Q: What surface of the target does the binder cover?

A: The target is an OmpR/PhoB-type domain-containing protein. The binder, a helical minibinder of 94 residues, lies across a helix bearing a neighbouring lysine and glutamate, and over nearby loops that present a tryptophan and a tyrosine. All structures and binding outcomes here are computed predictions, not measurements.

Q: The target sequence is: MSNTLCTAPVSLCKKCNSLDVDYFTRTVTNENGNIIHLTAKEFDLLYFLSSHKGQVFTKEQIYEKVWGYDNAPDASNLSSFIRKLRLKIEPHPDNPRYIITVWGVGYKFSGEEKP

The starting binder is: MSNLPATAAAEAQANKLIREVNKTLDQMQAAVDKNAPASKFLALEAKYYKTMREAGAIMNKYKHYSDRMEPKDDAIFDRYMKIKKKWRRKQAAQ

A model of the two together, with the target as the first chain:
């Protein structure tokens, strides 16, 4: 992994190891500086989780926050939605570093390397 | 999450906890069907989450095992949500 000084030429920021999620412009920029295009609900989910890095949210909490309780999809639909989101934002979707499954509970956002 | 296979003892303990979760879901379903007090439902729900967290502490150590068990995690949550939605409808009808 390159130095995280982010004073490096191209990335020029502390974001070399993380996504940049901007609520006001609703844009997501990856580690390489490229903009990732998300649907409205994909952005909402990513923003919710990344605003609370390290905090685990239950599937129920995620449904309520992102879709509202009465409109929430099944669990199988949520896992499919998470998979689609991972395909767009994760360097390795099958071994994710940002959106982490916590079995029996739900999901969390981790923007840092494992300890 | 470790890439190591789960030990037989770890899998056995996780499966025991999952059986306890299903028993708690049975109790939650019965509480809804019999219109038990909300405090009883909420206590069972707290037990559901606590037991799932305990099972998850084991599952989350072993990526291959947790990946294999994801359909079961989804099925448990689907059942929980059906029970919870019915409970919410009954509370709202009061």
């Amino acid at each position: 992994m390159s130095n995280t000084l982010c004073t490096a030429p191209v990335s020029l920021c502390k974001k070399c190891n993380s996504l940049d999620v901007d609520y006001f412009t609703r844009t997501v920029t990856n580690e390489n500086g490229n903009i990732i295009h998300l649907t409205a609900k994909e952005f909402d989910l990513l923003y919710f989780l990344s605003s609370h890095k390290g905090q685990v949210f239950t599937k129920e909490q995620i449904y309520e926050k992102v879709w509202g309780y009465d409109n929430a999809p099944d669990a199988s639909n949520l896992s499919s939605f998470i998979r689609k989101l991972r395909l767009k934002i994760e360097p390795h979707p099958d071994n994710p570093r940002y959106i982490i499954t916590v079995w029996g509970v739900g999901y969390k956002f981790s923007g840092e390397e494992k300890p | 999450m470790s890439n190591l296979p789960a030990t037989a003892a770890a899998e056995a303990q996780a499966n025991k906890l999952i059986r306890e979760v299903n028993k708690t879901l049975d109790q939650m379903q019965a509480a809804v069907d019999k219109n038990a007090p909300a405090s009883k439902f909420l206590a069972l729900e707290a037990k559901y989450y606590k037991t799932m967290r305990e099972a998850g502490a084991i599952m989350n150590k072993y990526k291959h095992y947790s990946d294999r068990m994801e359909p079961k995690d989804d099925a448990i949550f689907d059942r929980y949500m059906k029970i919870k939605k019915k409970w919410r409808r009954k509370q709202a009808a009061q």

What does Asn60→Ile do in the binder's second helix?

A: Predicted binding is reduced. Asn60 rests against the target's Val102 and Trp103 and hydrogen-bonds to the Trp103 backbone. An isoleucine side chain cannot make that bond, which may be why the variant cannot be placed reliably on the target. Asn60 stays.

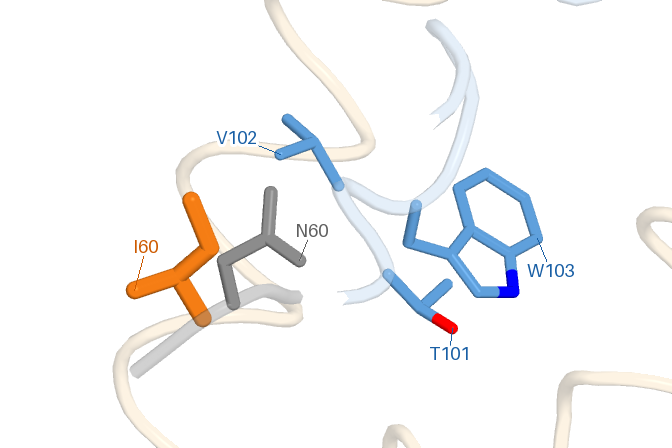
Binder Asn60→Ile near target Thr101, Val102 and Trp103, with the old side chain gray, the new one orange and target residues blue. Only one of the repeated predictions is pictured each time, with dashes for its possible hydrogen bonds; some don't hold up in repeat predictions, and the text doesn't count them.

Q: And Ala57→Lys, in the same helix?

A: Predicted binding is essentially unchanged. Neither side chain makes lasting contact with the target, so the added charge seems to have no partner. The starting binder remains the best design so far.

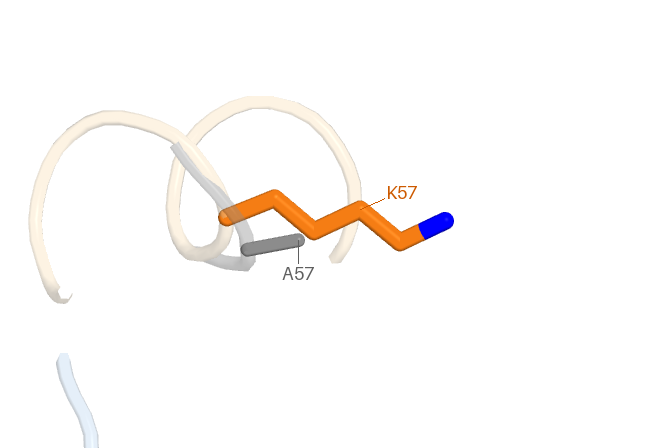
Binder Ala57→Lys, with no target residue near enough to draw.

Q: What about Phe77→Met, in the binder's third helix?

A: The modelled interaction gets weaker. Phe77 lies against both Lys59 and Glu60 of the target, whereas methionine reaches only Lys59. A broad, rigid ring probably covers the hydrocarbon stems of these charged residues better than a flexible chain does. Phe77 is retained.

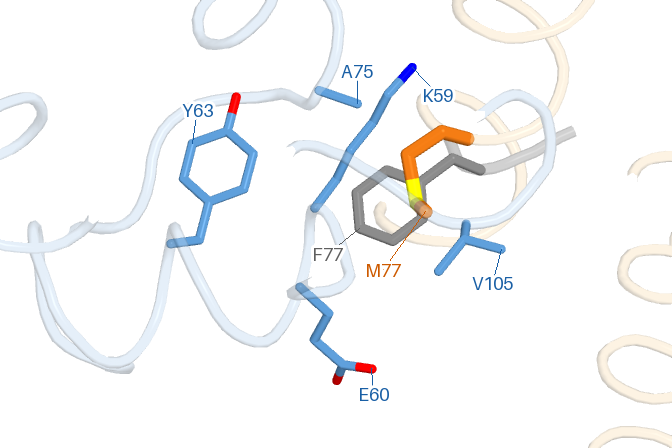
Binder Phe77→Met beside target Lys59, Glu60 and Tyr63.

Q: How do Lys63→Tyr, Met81→Tyr and Lys85→Tyr fare together in that helix?

A: They come out ahead in the prediction, giving a new best design so far. Met81 touches the target's Glu60 and Tyr69; Tyr81 keeps Glu60, meets target Tyr63 and Pro73, and hydrogen-bonds to Glu64. Binder position 85 shifts from target Tyr69 to Ala72 and Pro73, and binder Asp78 gains target Ala75. Position 63 loses its faint contact with target Asp94 and Asn95. Aromatic rings pack well against proline, a plausible source of the gain, though no substitution is isolated.

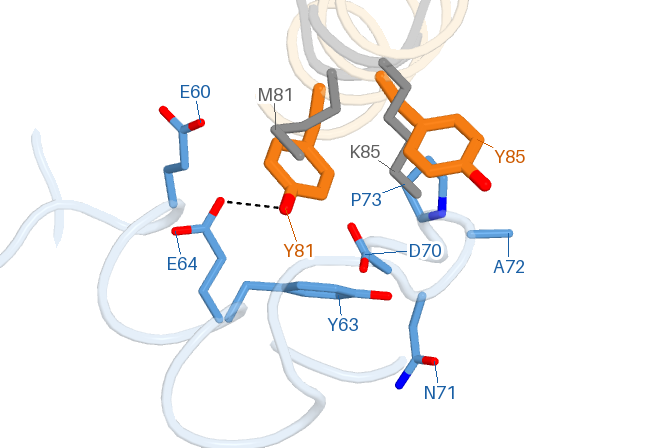
Binder Met81→Tyr and Lys85→Tyr near target Glu60, Tyr63, Glu64, Ala72 and Pro73.

Q: What follows from Lys72→Val, also in the third helix?

A: Predicted binding is improved, and Val72 is carried forward. The lysine has no stable partner on the target, but valine settles against target Trp103, as does binder Ser66. A compact nonpolar side chain probably helps shield the indole ring from water.

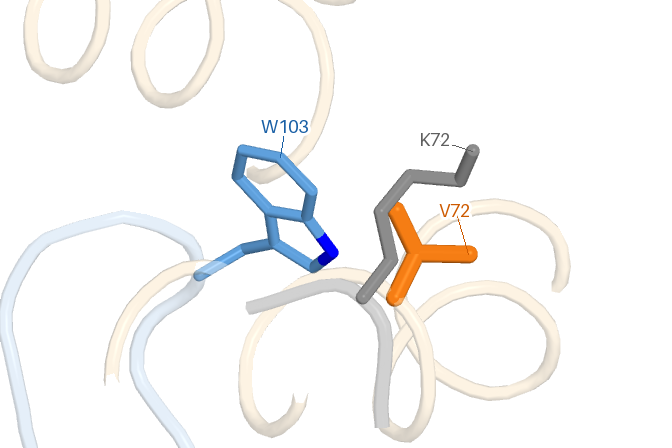
Binder Lys72→Val beside target Trp103.

Q: And Glu70→Leu with Arg88→Val, along the same helix?

A: The pair is predicted to impair binding severely and is dropped. Leu70 still touches target Thr101 but loses glutamate's hydrogen bond to it and the salt bridge to target Arg86. Val88 loses arginine's contact with target Tyr69. Binder Tyr81 picks up Tyr69, and binder Lys84 pairs with target Glu60, evidently without compensating. Either substitution could be responsible.

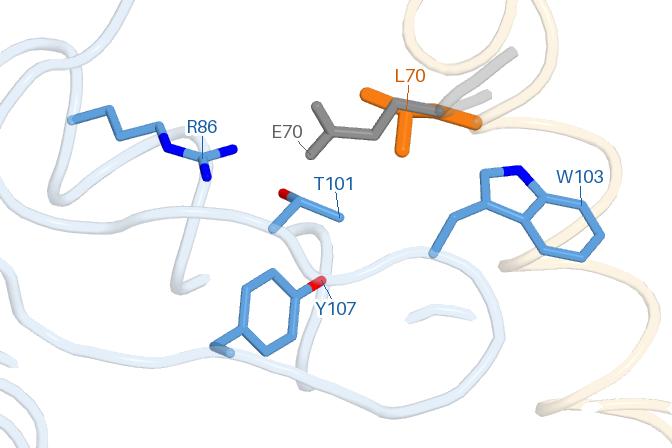
Binder Glu70→Leu near target Arg86, Thr101 and Trp103.

Q: What about Met59→Val in the second helix, with the binder's Tyr63→Lys?

A: The modelled interaction gets stronger, and this becomes the best design so far. The contacts do not clearly explain why: position 59 touches target Trp103 and position 63 hydrogen-bonds to target Asn95, both before and after. Elsewhere, binder Lys84 gains a salt bridge to target Glu60, while binder Ser66 eases away from Trp103.

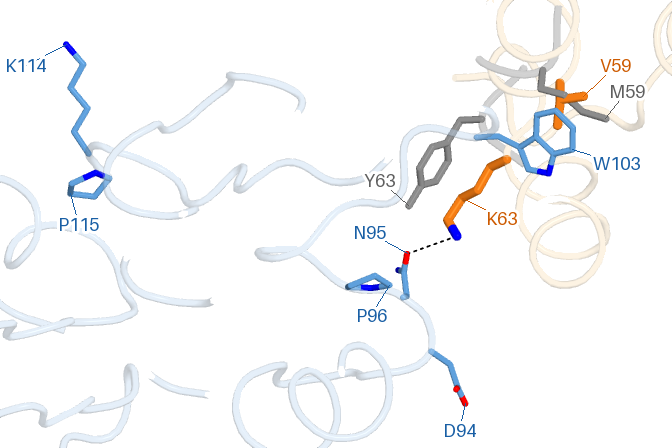
Binder Tyr63→Lys and Met59→Val near target Asp94, Asn95 and Trp103.

Q: How does a variant with Phe77→Leu, Tyr81→His and Arg88→Trp compare?

A: It falls far behind in the prediction and is set aside. Leu77, like methionine, keeps target Lys59 but loses Glu60. His81 hydrogen-bonds to Glu60 but gives up target Tyr63. Trp88 loses both the salt bridge that arginine now makes with Glu60 and its contact with target Tyr69. Binder Tyr49 also loses its hydrogen bond to Glu60, and Val72 leaves target Trp103. Poorer enclosure of Glu60 may account for much of the decline.

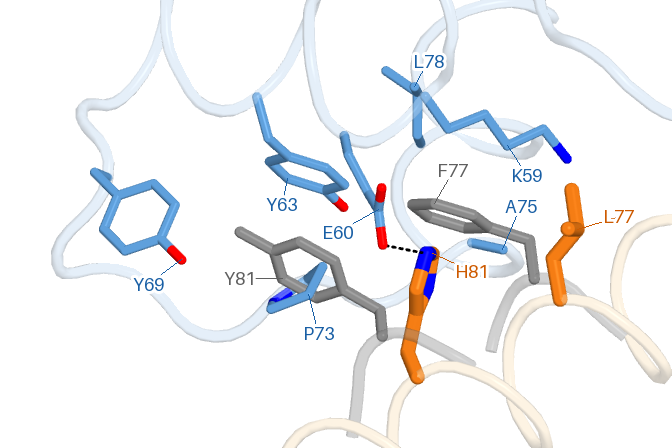
Binder Tyr81→His and Phe77→Leu near target Lys59, Glu60, Tyr63 and Pro73.

Q: What do Asp73→Ile and Tyr85→Ser do in the third helix?

A: Predicted binding is greatly reduced, so neither is kept. Asp73 pairs with target Lys59, touches Trp103 and hydrogen-bonds to the Gly104 backbone, while Tyr85 covers the target loop from Asn71 to Pro73. Isoleucine lacks the polar group and serine the broad surface, but this explanation is an inference, since the variant has no dependable bound arrangement.

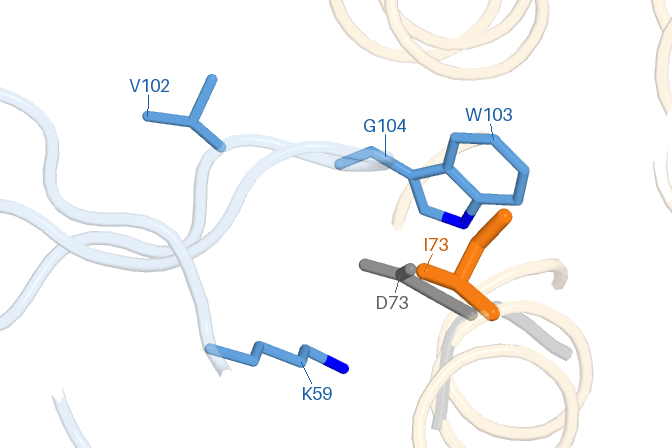
Binder Asp73→Ile, laid onto the earlier design's pose, near target Lys59, Trp103 and Gly104.

Q: And Ser66→Ile, Glu70→Ser and Asp74→Val?

A: The prediction is about level, and the best design so far stands. Position 66 only grazes the target either way. Ser70 loses the bonds to target Arg86 and Thr101, and Val74 loses the salt bridge to target Lys59. These polar contacts may contribute little overall, perhaps because charged groups must shed water to pair up.

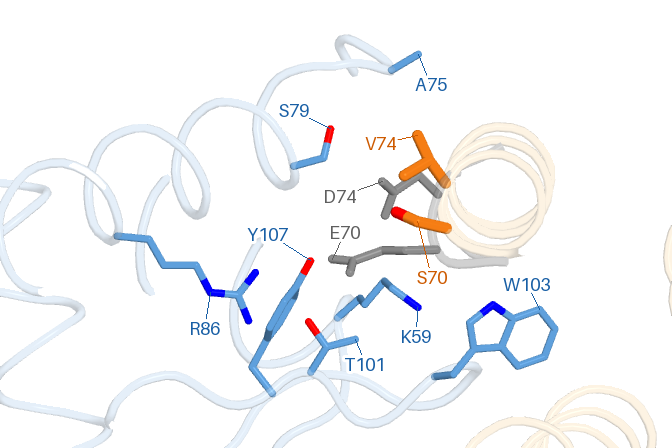
Binder Glu70→Ser and Asp74→Val near target Lys59, Ser79, Arg86 and Thr101.

Q: What happens with Glu70→Tyr and Arg88→Ile?

A: The modelled interaction gets much weaker, and the variant is discarded. Tyr70 trades glutamate's polar bonds for packing against target Arg86, Pro96 and Thr101. Ile88 reaches neither Glu60 nor Tyr69 on the target. Since a variant with Ser70 holds level, suspicion falls on losing Arg88, although a bulky residue at 70 could also hurt.

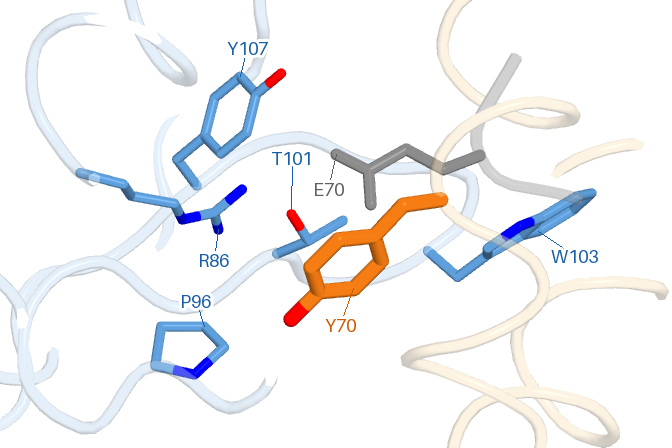
Binder Glu70→Tyr near target Arg86, Pro96 and Thr101.

Q: How about Asp73→Ile with Asp78→Val?

A: Predicted binding drops sharply, and both aspartates stay. Asp78 ordinarily touches target Ala75, but this variant finds no convincing placement. Both variants with Ile73 behave this way, which suggests that Asp73's bonds to target Lys59 and Gly104 help position the binder.

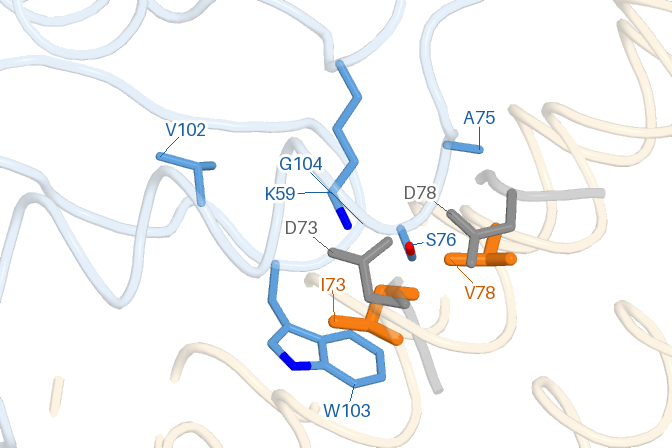
Binder Asp73→Ile and Asp78→Val near target Lys59, Ala75, Trp103 and Gly104.

Q: What of Glu70→Gly, Asp73→Glu and Arg88→Lys?

A: This variant comes out behind in the prediction and is not adopted. Glu73 keeps target Trp103 and Gly104 but loses the Lys59 salt bridge. Lys88 pairs with target Glu60 but misses Tyr69, and Gly70 gives up target Arg86 and Thr101. Preserving charge thus preserves only some contacts, probably because length and shape matter too. Glycine may also loosen the helix.

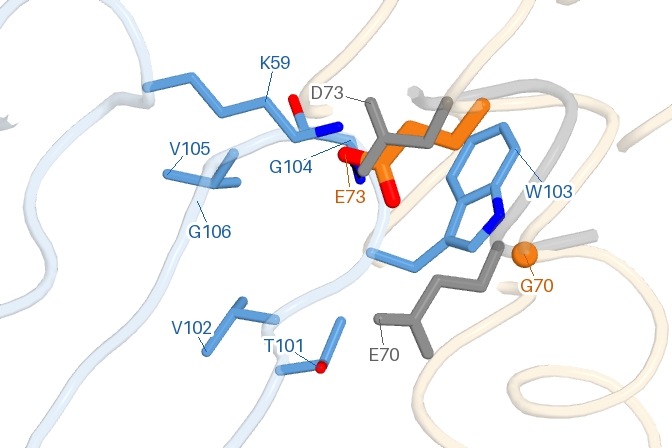
Binder Asp73→Glu and Glu70→Gly near target Lys59, Thr101, Trp103 and Gly104.

Q: And Gly56→Gln in the second helix, with Ser66→Met in the third?

A: Together they are predicted to impair binding greatly, and neither carries forward. Both new side chains press against target Trp103, which the originals only brush, and Gln56 also reaches target Val105. However, binder Val72 loses Trp103, and binder Lys84 loses its salt bridge to target Glu60. The added bulk may crowd the tryptophan and shift the binder.

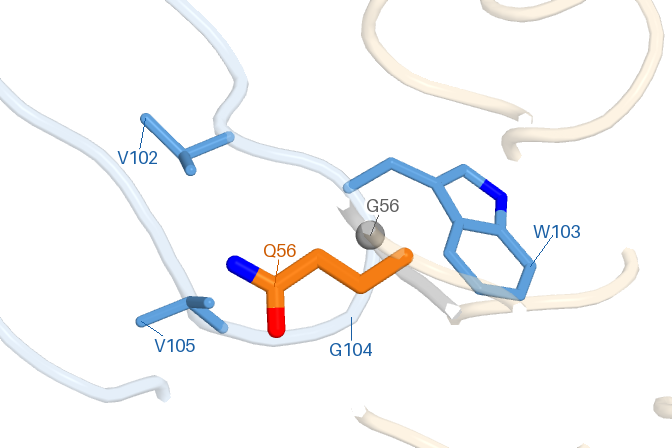
Binder Gly56→Gln near target Val102, Trp103, Gly104 and Val105.

Q: What do Tyr80→Phe and Tyr81→Phe do in the third helix?

A: They leave predicted binding about the same, so the tyrosines remain. Phe80 loses the hydrogen bond to target Glu60 and most of its contact there. Phe81 keeps the packing against target Glu60, Tyr63 and Pro73. Both hydroxyl groups appear dispensable, with the ring probably doing the work at 81.

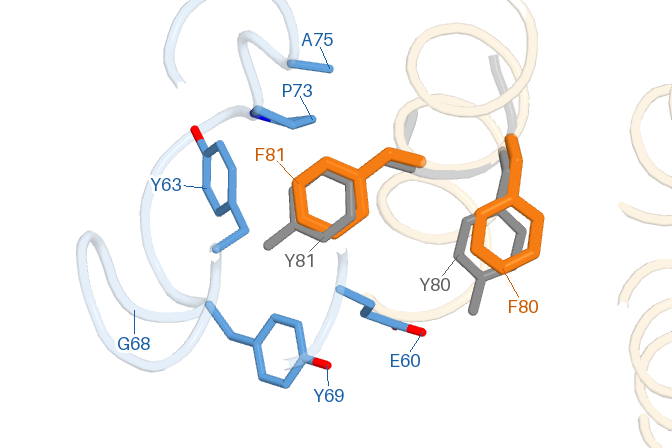
Binder Tyr81→Phe and Tyr80→Phe near target Glu60, Tyr63 and Pro73.

Q: How do Met52→Trp, Asn60→Leu and Tyr81→Met fare?

A: The modelled interaction is far weaker, and the variant is left behind. Its position on the target is too uncertain to assign new contacts. Met52 normally fits against target Trp103 and Gly104, where tryptophan may be too large. Leu60, like isoleucine, cannot supply asparagine's hydrogen bond, and Met81 removes an aromatic ring. Any of these could contribute.

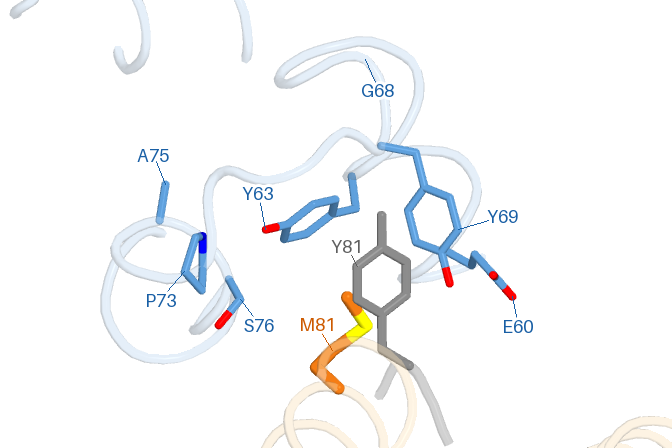
Binder Tyr81→Met near target Glu60, Tyr63 and Pro73.

Q: Which design is best overall?

A: It is the one carrying Met59→Val, Lys72→Val, Met81→Tyr and Lys85→Tyr, with position 63 back to lysine. It comes out far ahead of the start in the prediction, with a confidently modelled interface.

Its sequence is: MSNLPATAAAEAQANKLIREVNKTLDQMQAAVDKNAPASKFLALEAKYYKTMREAGAIVNKYKHYSDRMEPVDDAIFDRYYKIKYKWRRKQAAQ

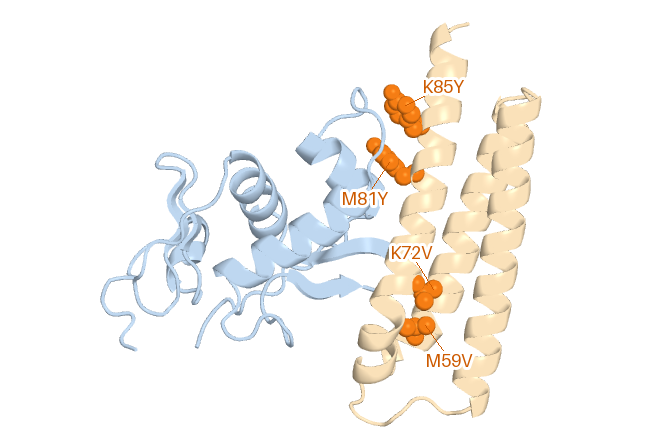
The final complex, with the target pale blue, the binder pale orange and side chains that differ from the start as orange spheres.

Q: What does this target want from a binder?

A: The predictions favor a close, largely nonpolar fit around target Trp103, provided by binder Ile18, Met52, Ala55, Val59, Met69 and Val72. They also favor short polar side chains, binder Asn60 and Asp73, that bond to that loop's backbone, with Asp73 also pairing with target Lys59.

Along the target's Lys59, Glu60 and Pro73, they favor aromatic rings at binder positions 77, 81 and 85, plus Arg88 reaching target Glu60 and Tyr69. Binder positions 57, 74 and 80 appear more tolerant.

They disfavor hydrophobic replacements at binder positions 60, 73 and 88, losing the ring at 77, and enlarging 56 and 66 together. The preferences at 60, 72 and 77 rest on single substitutions; the others are inferred from combinations and contacts and are less certain.